A glutamate on the helical surface of a DUF2267 domain-containing protein from Streptomyces lay at the centre of the site studied here, with nonpolar side chains and arginines around it. A 126-residue nanobody was varied against this target, each mutant being built on and compared with the working design, the best sequence up to that point. All structures and all verdicts on binding came from computation, not from experiment.

Target sequence: MGEQMTPGKATQRVPRPSYGQLLEKIRYDGVYPTRRRAEEALLAVLPVLAPQLTDQGRALLADRLPDEVSALLTAEASSPSRLLTNRDFVEHVAARTGTDYAVANWDTEAVLSNLASLAGPALLPRLLAQLPAGYAALFGHAPHARAA

Starting nanobody: EVQLLESGGGLVQAGDSLRLSCAASGRTSSLQIFGWFRQAPGKEREFVAAILWRTGKTYYADSVKGRFTISRDNAKNTVYLQMNSLKPEDTAIYYCAAERKLSILGLSEPEEYDYWGQGTQVTVSS

The predicted pose of the binder on its target:
Amino acid sequence: MGEQMTPGKATQRVPRPSYGQLLEKIRYDGVYPTRRRAEEALLAVLPVLAPQLTDQGRALLADRLPDEVSALLTAEASSPSRLLTNRDFVEHVAARTGTDYAVANWDTEAVLSNLASLAGPALLPRLLAQLPAGYAALFGHAPHARAA
Amino acid sequence: EVQLLESGGGLVQAGDSLRLSCAASGRTSSLQIFGWFRQAPGKEREFVAAILWRTGKTYYADSVKGRFTISRDNAKNTVYLQMNSLKPEDTAIYYCAAERKLSILGLSEPEEYDYWGQGTQVTVSS
Repeated sequence: MGEQMTPGKATQRVPRPSYGQLLEKIRYDGVYPTRRRAEEALLAVLPVLAPQLTDQGRALLADRLPDEVSALLTAEASSPSRLLTNRDFVEHVAARTGTDYAVANWDTEAVLSNLASLAGPALLPRLLAQLPAGYAALFGHAPHARAA
Repeated sequence: EVQLLESGGGLVQAGDSLRLSCAASGRTSSLQIFGWFRQAPGKEREFVAAILWRTGKTYYADSVKGRFTISRDNAKNTVYLQMNSLKPEDTAIYYCAAERKLSILGLSEPEEYDYWGQGTQVTVSS
């Protein structure tokens, strides 16, 4: 199968998954033993992400997410704070979960790569443009794909 | 450190409505989920409804969906359960519960809740 050209015209958006479907995808990509562990990762990462996005970026991303996640993403918006580097982001996740950096980085990649997939090729570059350099790596692929 | 006080229970006839209240006091700022559970004679406590405190998103057991509405008043630290179209099968002690840990998958599990009220009796006669 040769390379296929895909530029030029937006295709249909990916259908919004259910909360359970999103958790199962995170579970698979993060190699978690249960959906509950995938949920823990999601709920640790999401509050750290929400303040880093602009109001518009948050709203656009929320529109692509299951209602449960979209409600949490918009509710976690808080007072202005300085933007975190990608390393500081992971350290904040680690602090929230009481885990070391490696575990927090794994959780962050499992969650953010899935949010990137749902954001899609039209939205993801816009979100990354408002974030410090280095976030592209956190959104770029699932952690097992990197570690394998 | 957190206390939950239910009120509003009573005896009603099938088809009637009733509204339960759950007032939270103490160090409530850490609470993430409020839930209503019920226990009929001879049965295990069962999930009725839950609300995520910060977002207001609600969840219901299938047996009450469309008839019951959980809601909140953030200013009063109070959660409500509006029960419409009551049936004899709704007869139970209704318990308010609250949880500090946010888990949507776990919100229907009684063992996940940190705090419980003493319960209020709801009796629905035919």

Residues are numbered sequentially along each chain, not by an antibody scheme. In the starting model, the central glutamate, target E39, formed hydrogen bonds with the nanobody's CDR3 loop at S103 and at the backbone of I104 and L105. Nanobody L102, I104 and L105 lay against the neighbouring helices, while K101 and E112 formed salt bridges with target E40 and R36, respectively. In CDR2, T55 rested on target A71 and L72.

The first mutant, K57R, replaced a CDR2 lysine that only grazed target D67 and E68. The predicted effect was strongly negative. The mutant could not be placed reliably on the target, and the lysine's marginal contacts did not explain why a change that kept the positive charge cost so much.

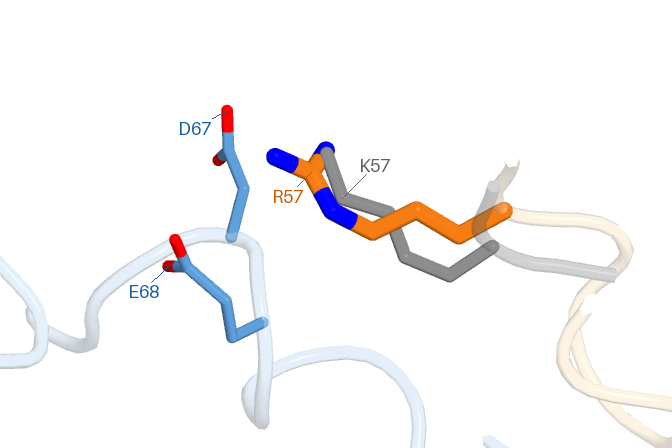
K57R beside target D67 and E68, with the old side chain gray, the new one orange and target residues blue. Only one of the repeated predictions is pictured each time, with dashes for its possible hydrogen bonds; the text follows the consensus of the predictions, so the two can differ.

In CDR3, L102W put tryptophan in place of a leucine that lay against target L43 and L72. This had a large negative predicted effect. No dependable binding geometry emerged, possibly because the rigid indole ring was too bulky for a spot that accommodated leucine.

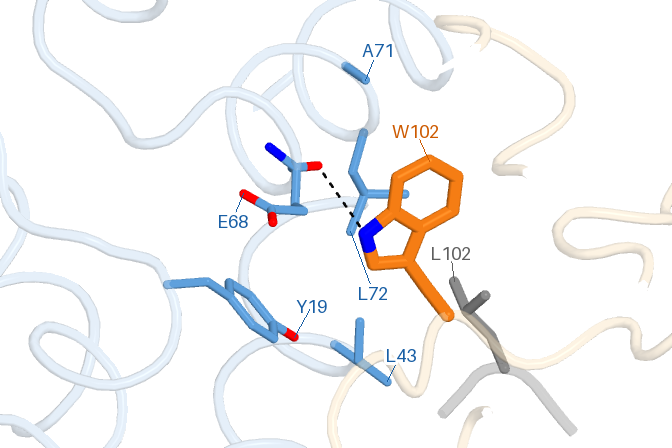
L102W with target Y19, L43, E68, A71 and L72.

K57N exchanged the lysine at the fringe of target D67 and E68 for a shorter, neutral amide. The predicted effect was negative, and the mutant's position on the target was uncertain. Lost attraction to the acidic pair might have contributed, but charge alone could not account for both this result and that of arginine.

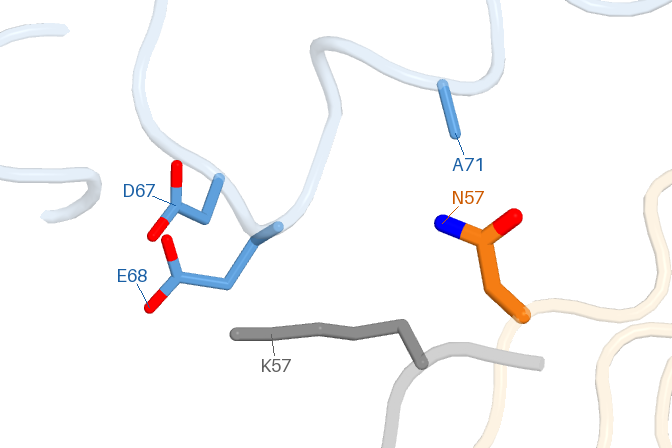
K57N with target D67, E68 and A71.

L102K introduced a charge where the nanobody's leucine met target L43 and L72. Here the predicted effect was sharply negative, with no trustworthy model of the complex. An ammonium group is costly to bury among leucines, and together with the tryptophan result this suggested a need for a nonpolar side chain of moderate size.

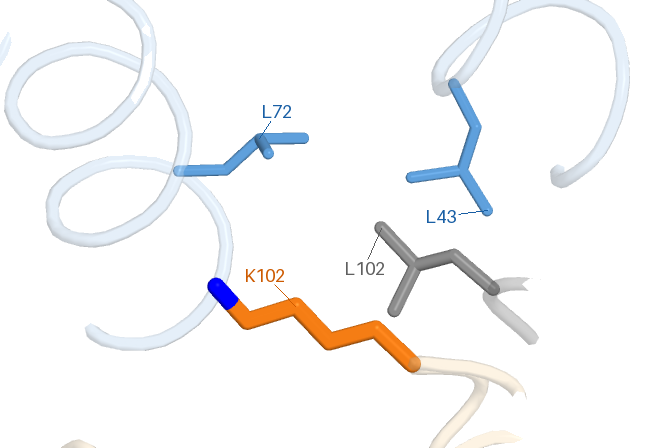
L102K near target L43 and L72.

Y59R/L105F/G106S altered both loops. Nanobody Y59 had skimmed target E68 and G106 had skimmed target R36, whereas L105 was nestled among target Y19, L23, R35, R36 and E39. Together the changes had a negative predicted effect, and the binding mode was left unresolved. Phenylalanine may have crowded the leucine's niche, but no one change could be singled out.

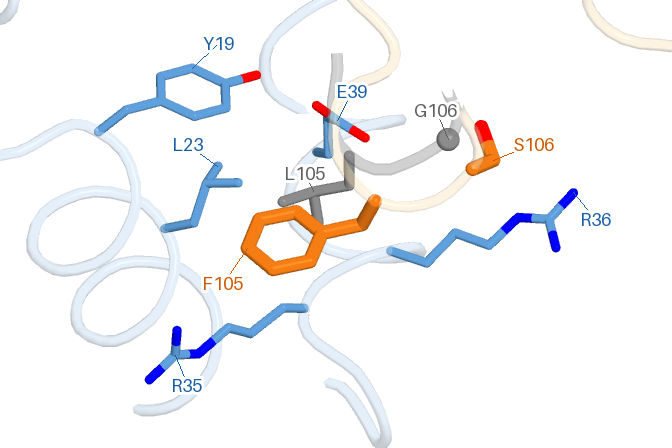
L105F and G106S with target Y19, L23, R35, R36 and E39.

Y59S removed the CDR2 aromatic ring that had lightly touched target E68. Its predicted effect was negative by a wide margin, and the mutant found no convincing position. So faint a contact did not explain the loss, although the tyrosine may have supported the nanobody's own structure.

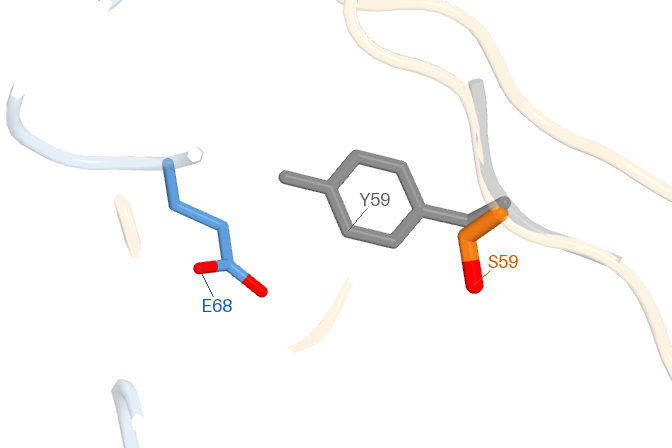
Y59S overlaid on the earlier design's pose, near target E68.

R54L substituted leucine for a CDR2 arginine that made only glancing contact with target A75. The predicted effect was positive, and this mutant became the working design. The leucine settled against target A75 and E76. A compact nonpolar group probably covered the alanine's methyl and the glutamate's aliphatic stem better than a long, flexible, solvated arginine did.

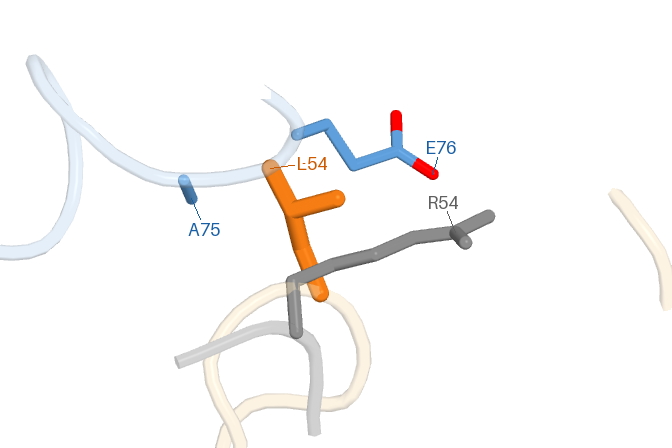
R54L with target A75 and E76.

S103G deleted the side chain of the CDR3 serine that was hydrogen-bonded to target E39. A strongly negative predicted effect followed, and no reliable complex was obtained. Glycine has no hydroxyl to offer the carboxylate, and its flexibility may also have loosened the segment presenting the adjacent backbone to that glutamate.

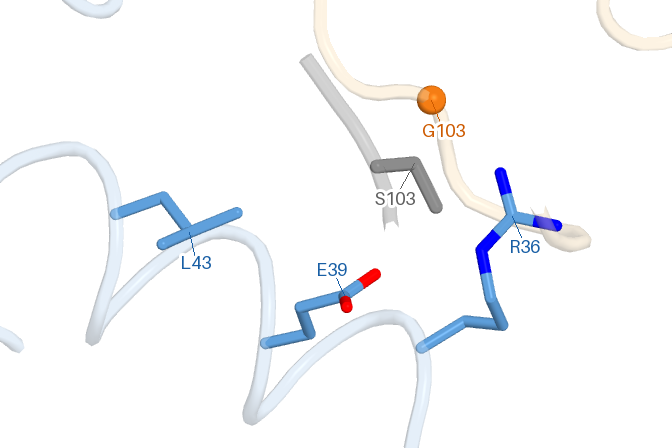
S103G overlaid on the earlier design's pose, with target R36, E39 and L43.

L105R replaced the leucine that sat among target Y19, L23, R35 and R36 while both packing against target E39 and bonding to it through the backbone. The predicted effect was heavily negative, leaving the docking uncertain. Despite the nearby glutamate, a positive charge was probably ill suited to a partly nonpolar niche already bordered by arginines.

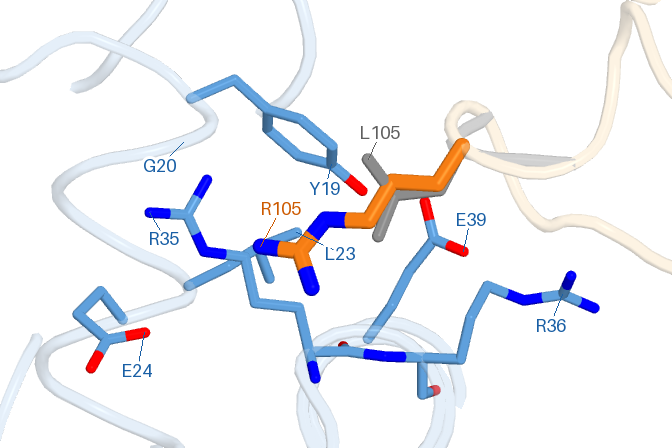
L105R overlaid on the earlier design's pose, with target Y19, G20, L23, E24, R35, R36 and E39.

S103H/I104T/L105P rewrote the CDR3 stretch that hydrogen-bonded to target E39, including the isoleucine lying on target Y19 and E68 and the leucine reaching target L23. The combination had a large negative predicted effect and yielded no credible arrangement. Proline lacks a backbone NH, threonine offers less nonpolar surface, and histidine is much bulkier than serine, so any of them could have been responsible.

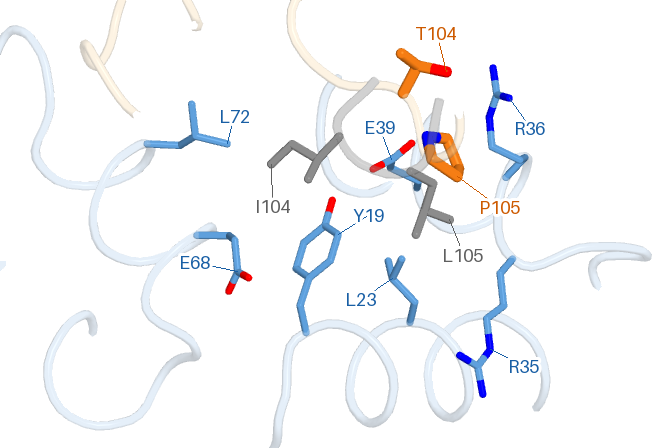
L105P and I104T overlaid on the earlier design's pose, with target Y19, L23, R35, R36, E39, E68 and L72.

I104V trimmed one carbon from the isoleucine that rested on target Y19 and E68 and bonded through its backbone to target E39. The predicted effect was strongly negative. The complex could no longer be modelled with confidence, suggesting that the full reach of isoleucine was needed to fill the space beside the tyrosine.

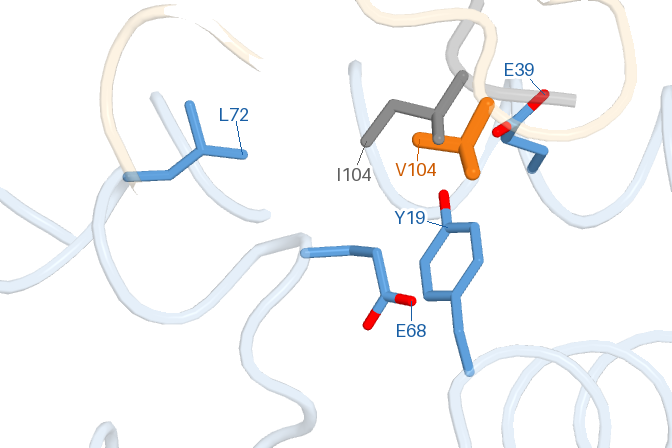
I104V with target Y19, E39, E68 and L72.

G106L added a side chain to the CDR3 glycine that had scarcely met target R36. The predicted effect was positive, and the change joined R54L in the working design. The leucine lay along target R36, and nanobody L102 gained a backbone hydrogen bond to the same arginine. In exchange, nanobody K101 lost its contact with target E40, L105 its packing on target E39, and E109 a salt bridge it had been making with target R36. Covering the arginine's hydrocarbon stem and engaging it through the backbone apparently outweighed those losses.

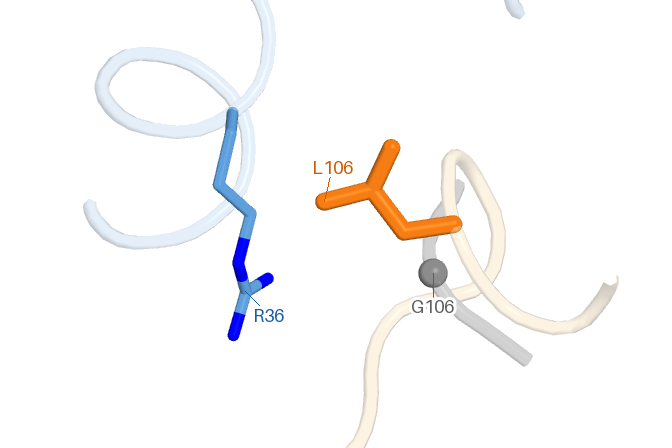
G106L beside target R36.

L54Y/I104N/L106F changed the nanobody residues that lay on target A75 and E76, on target Y19 and E68, and on target R36, respectively. The predicted effect was negative and large, with no well-defined placement. A polar asparagine at the position that had not tolerated valine was a plausible cause, but the aromatic changes were not tested separately.

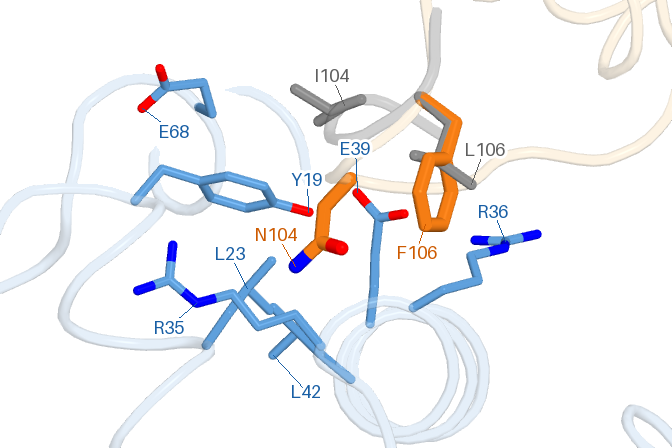
I104N and L106F overlaid on the earlier design's pose, with target Y19, L23, R35, R36, E39, L42 and E68.

K57R/E99S/L105I also spanned both loops. In the working design, K57 just brushed target D67, E99 had no persistent target contact, and L105 lay against target L23, R35 and R36 with a backbone bond to target E39. The predicted effect was positive, and all three changes were carried forward. Nanobody R57 now lay across target D67, E68 and A71, and I105 added packing on target Y19 and E39 while keeping the leucine's contacts. S99 made no lasting contact. Isoleucine's branching may have fitted the niche better, and arginine is chemically suited to an acidic patch, but the credit could not be divided. Because K57R alone had been unfavorable in the starting design, its effect seemed to depend on the surrounding sequence.

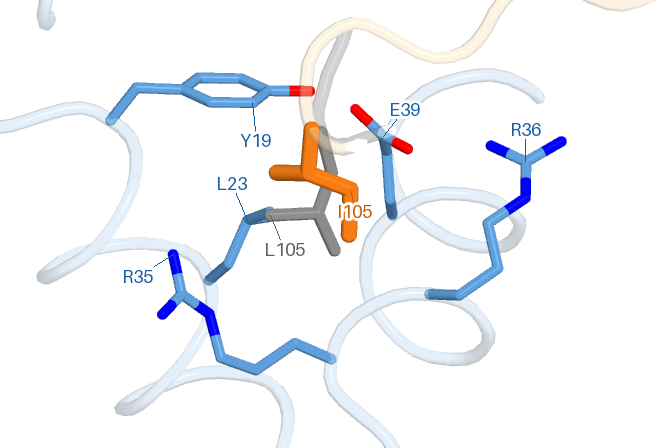
L105I with target Y19, L23, R35, R36 and E39.

K101V replaced a CDR3 lysine that by then only grazed target R36. The predicted effect was essentially neutral, and the working design stayed as it was. Valine touched the arginine just as lightly, consistent with a position that now contributed little to the interface.

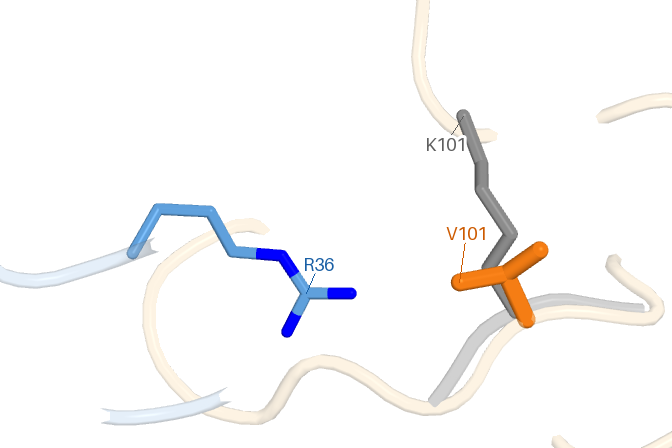
K101V near target R36.

The best design overall was R54L/K57R/E99S/L105I/G106L. Its predicted binding was far better than that of the starting nanobody, although confidence in the modelled interface was only moderate.

Final nanobody: EVQLLESGGGLVQAGDSLRLSCAASGRTSSLQIFGWFRQAPGKEREFVAAILWLTGRTYYADSVKGRFTISRDNAKNTVYLQMNSLKPEDTAIYYCAASRKLSIILLSEPEEYDYWGQGTQVTVSS

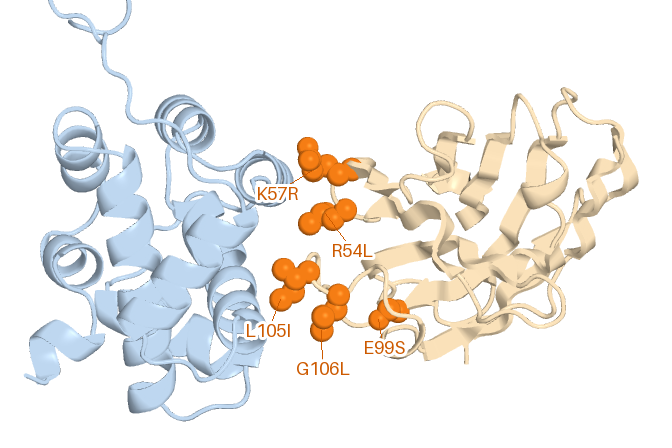
The final complex, with the target pale blue, the nanobody pale orange and the side chains that differ from the start as orange spheres.

Overall, the predictions favored a binder whose CDR3 positions 102 to 106 met target E39 with hydrogen bonds and covered its surroundings with aliphatic side chains. That meant serine at 103 and the backbone at 104 and 105 for the glutamate, leucine at 102 against target L43, and isoleucine at 104 against target Y19 and E68. Isoleucine or leucine suited position 105 near target L23, and leucine at 106 covered target R36. In CDR2, they favored leucine at 54 over target A75 and E76, alongside the untested T55 on target A71 and L72, and retention of Y59. Arginine at 57, facing target D67 and E68, was favored only in combination, while position 101 accepted lysine or valine. The predictions argued against positive charge at 102 or 105, tryptophan at 102, and shortening the side chain at 103 or 104.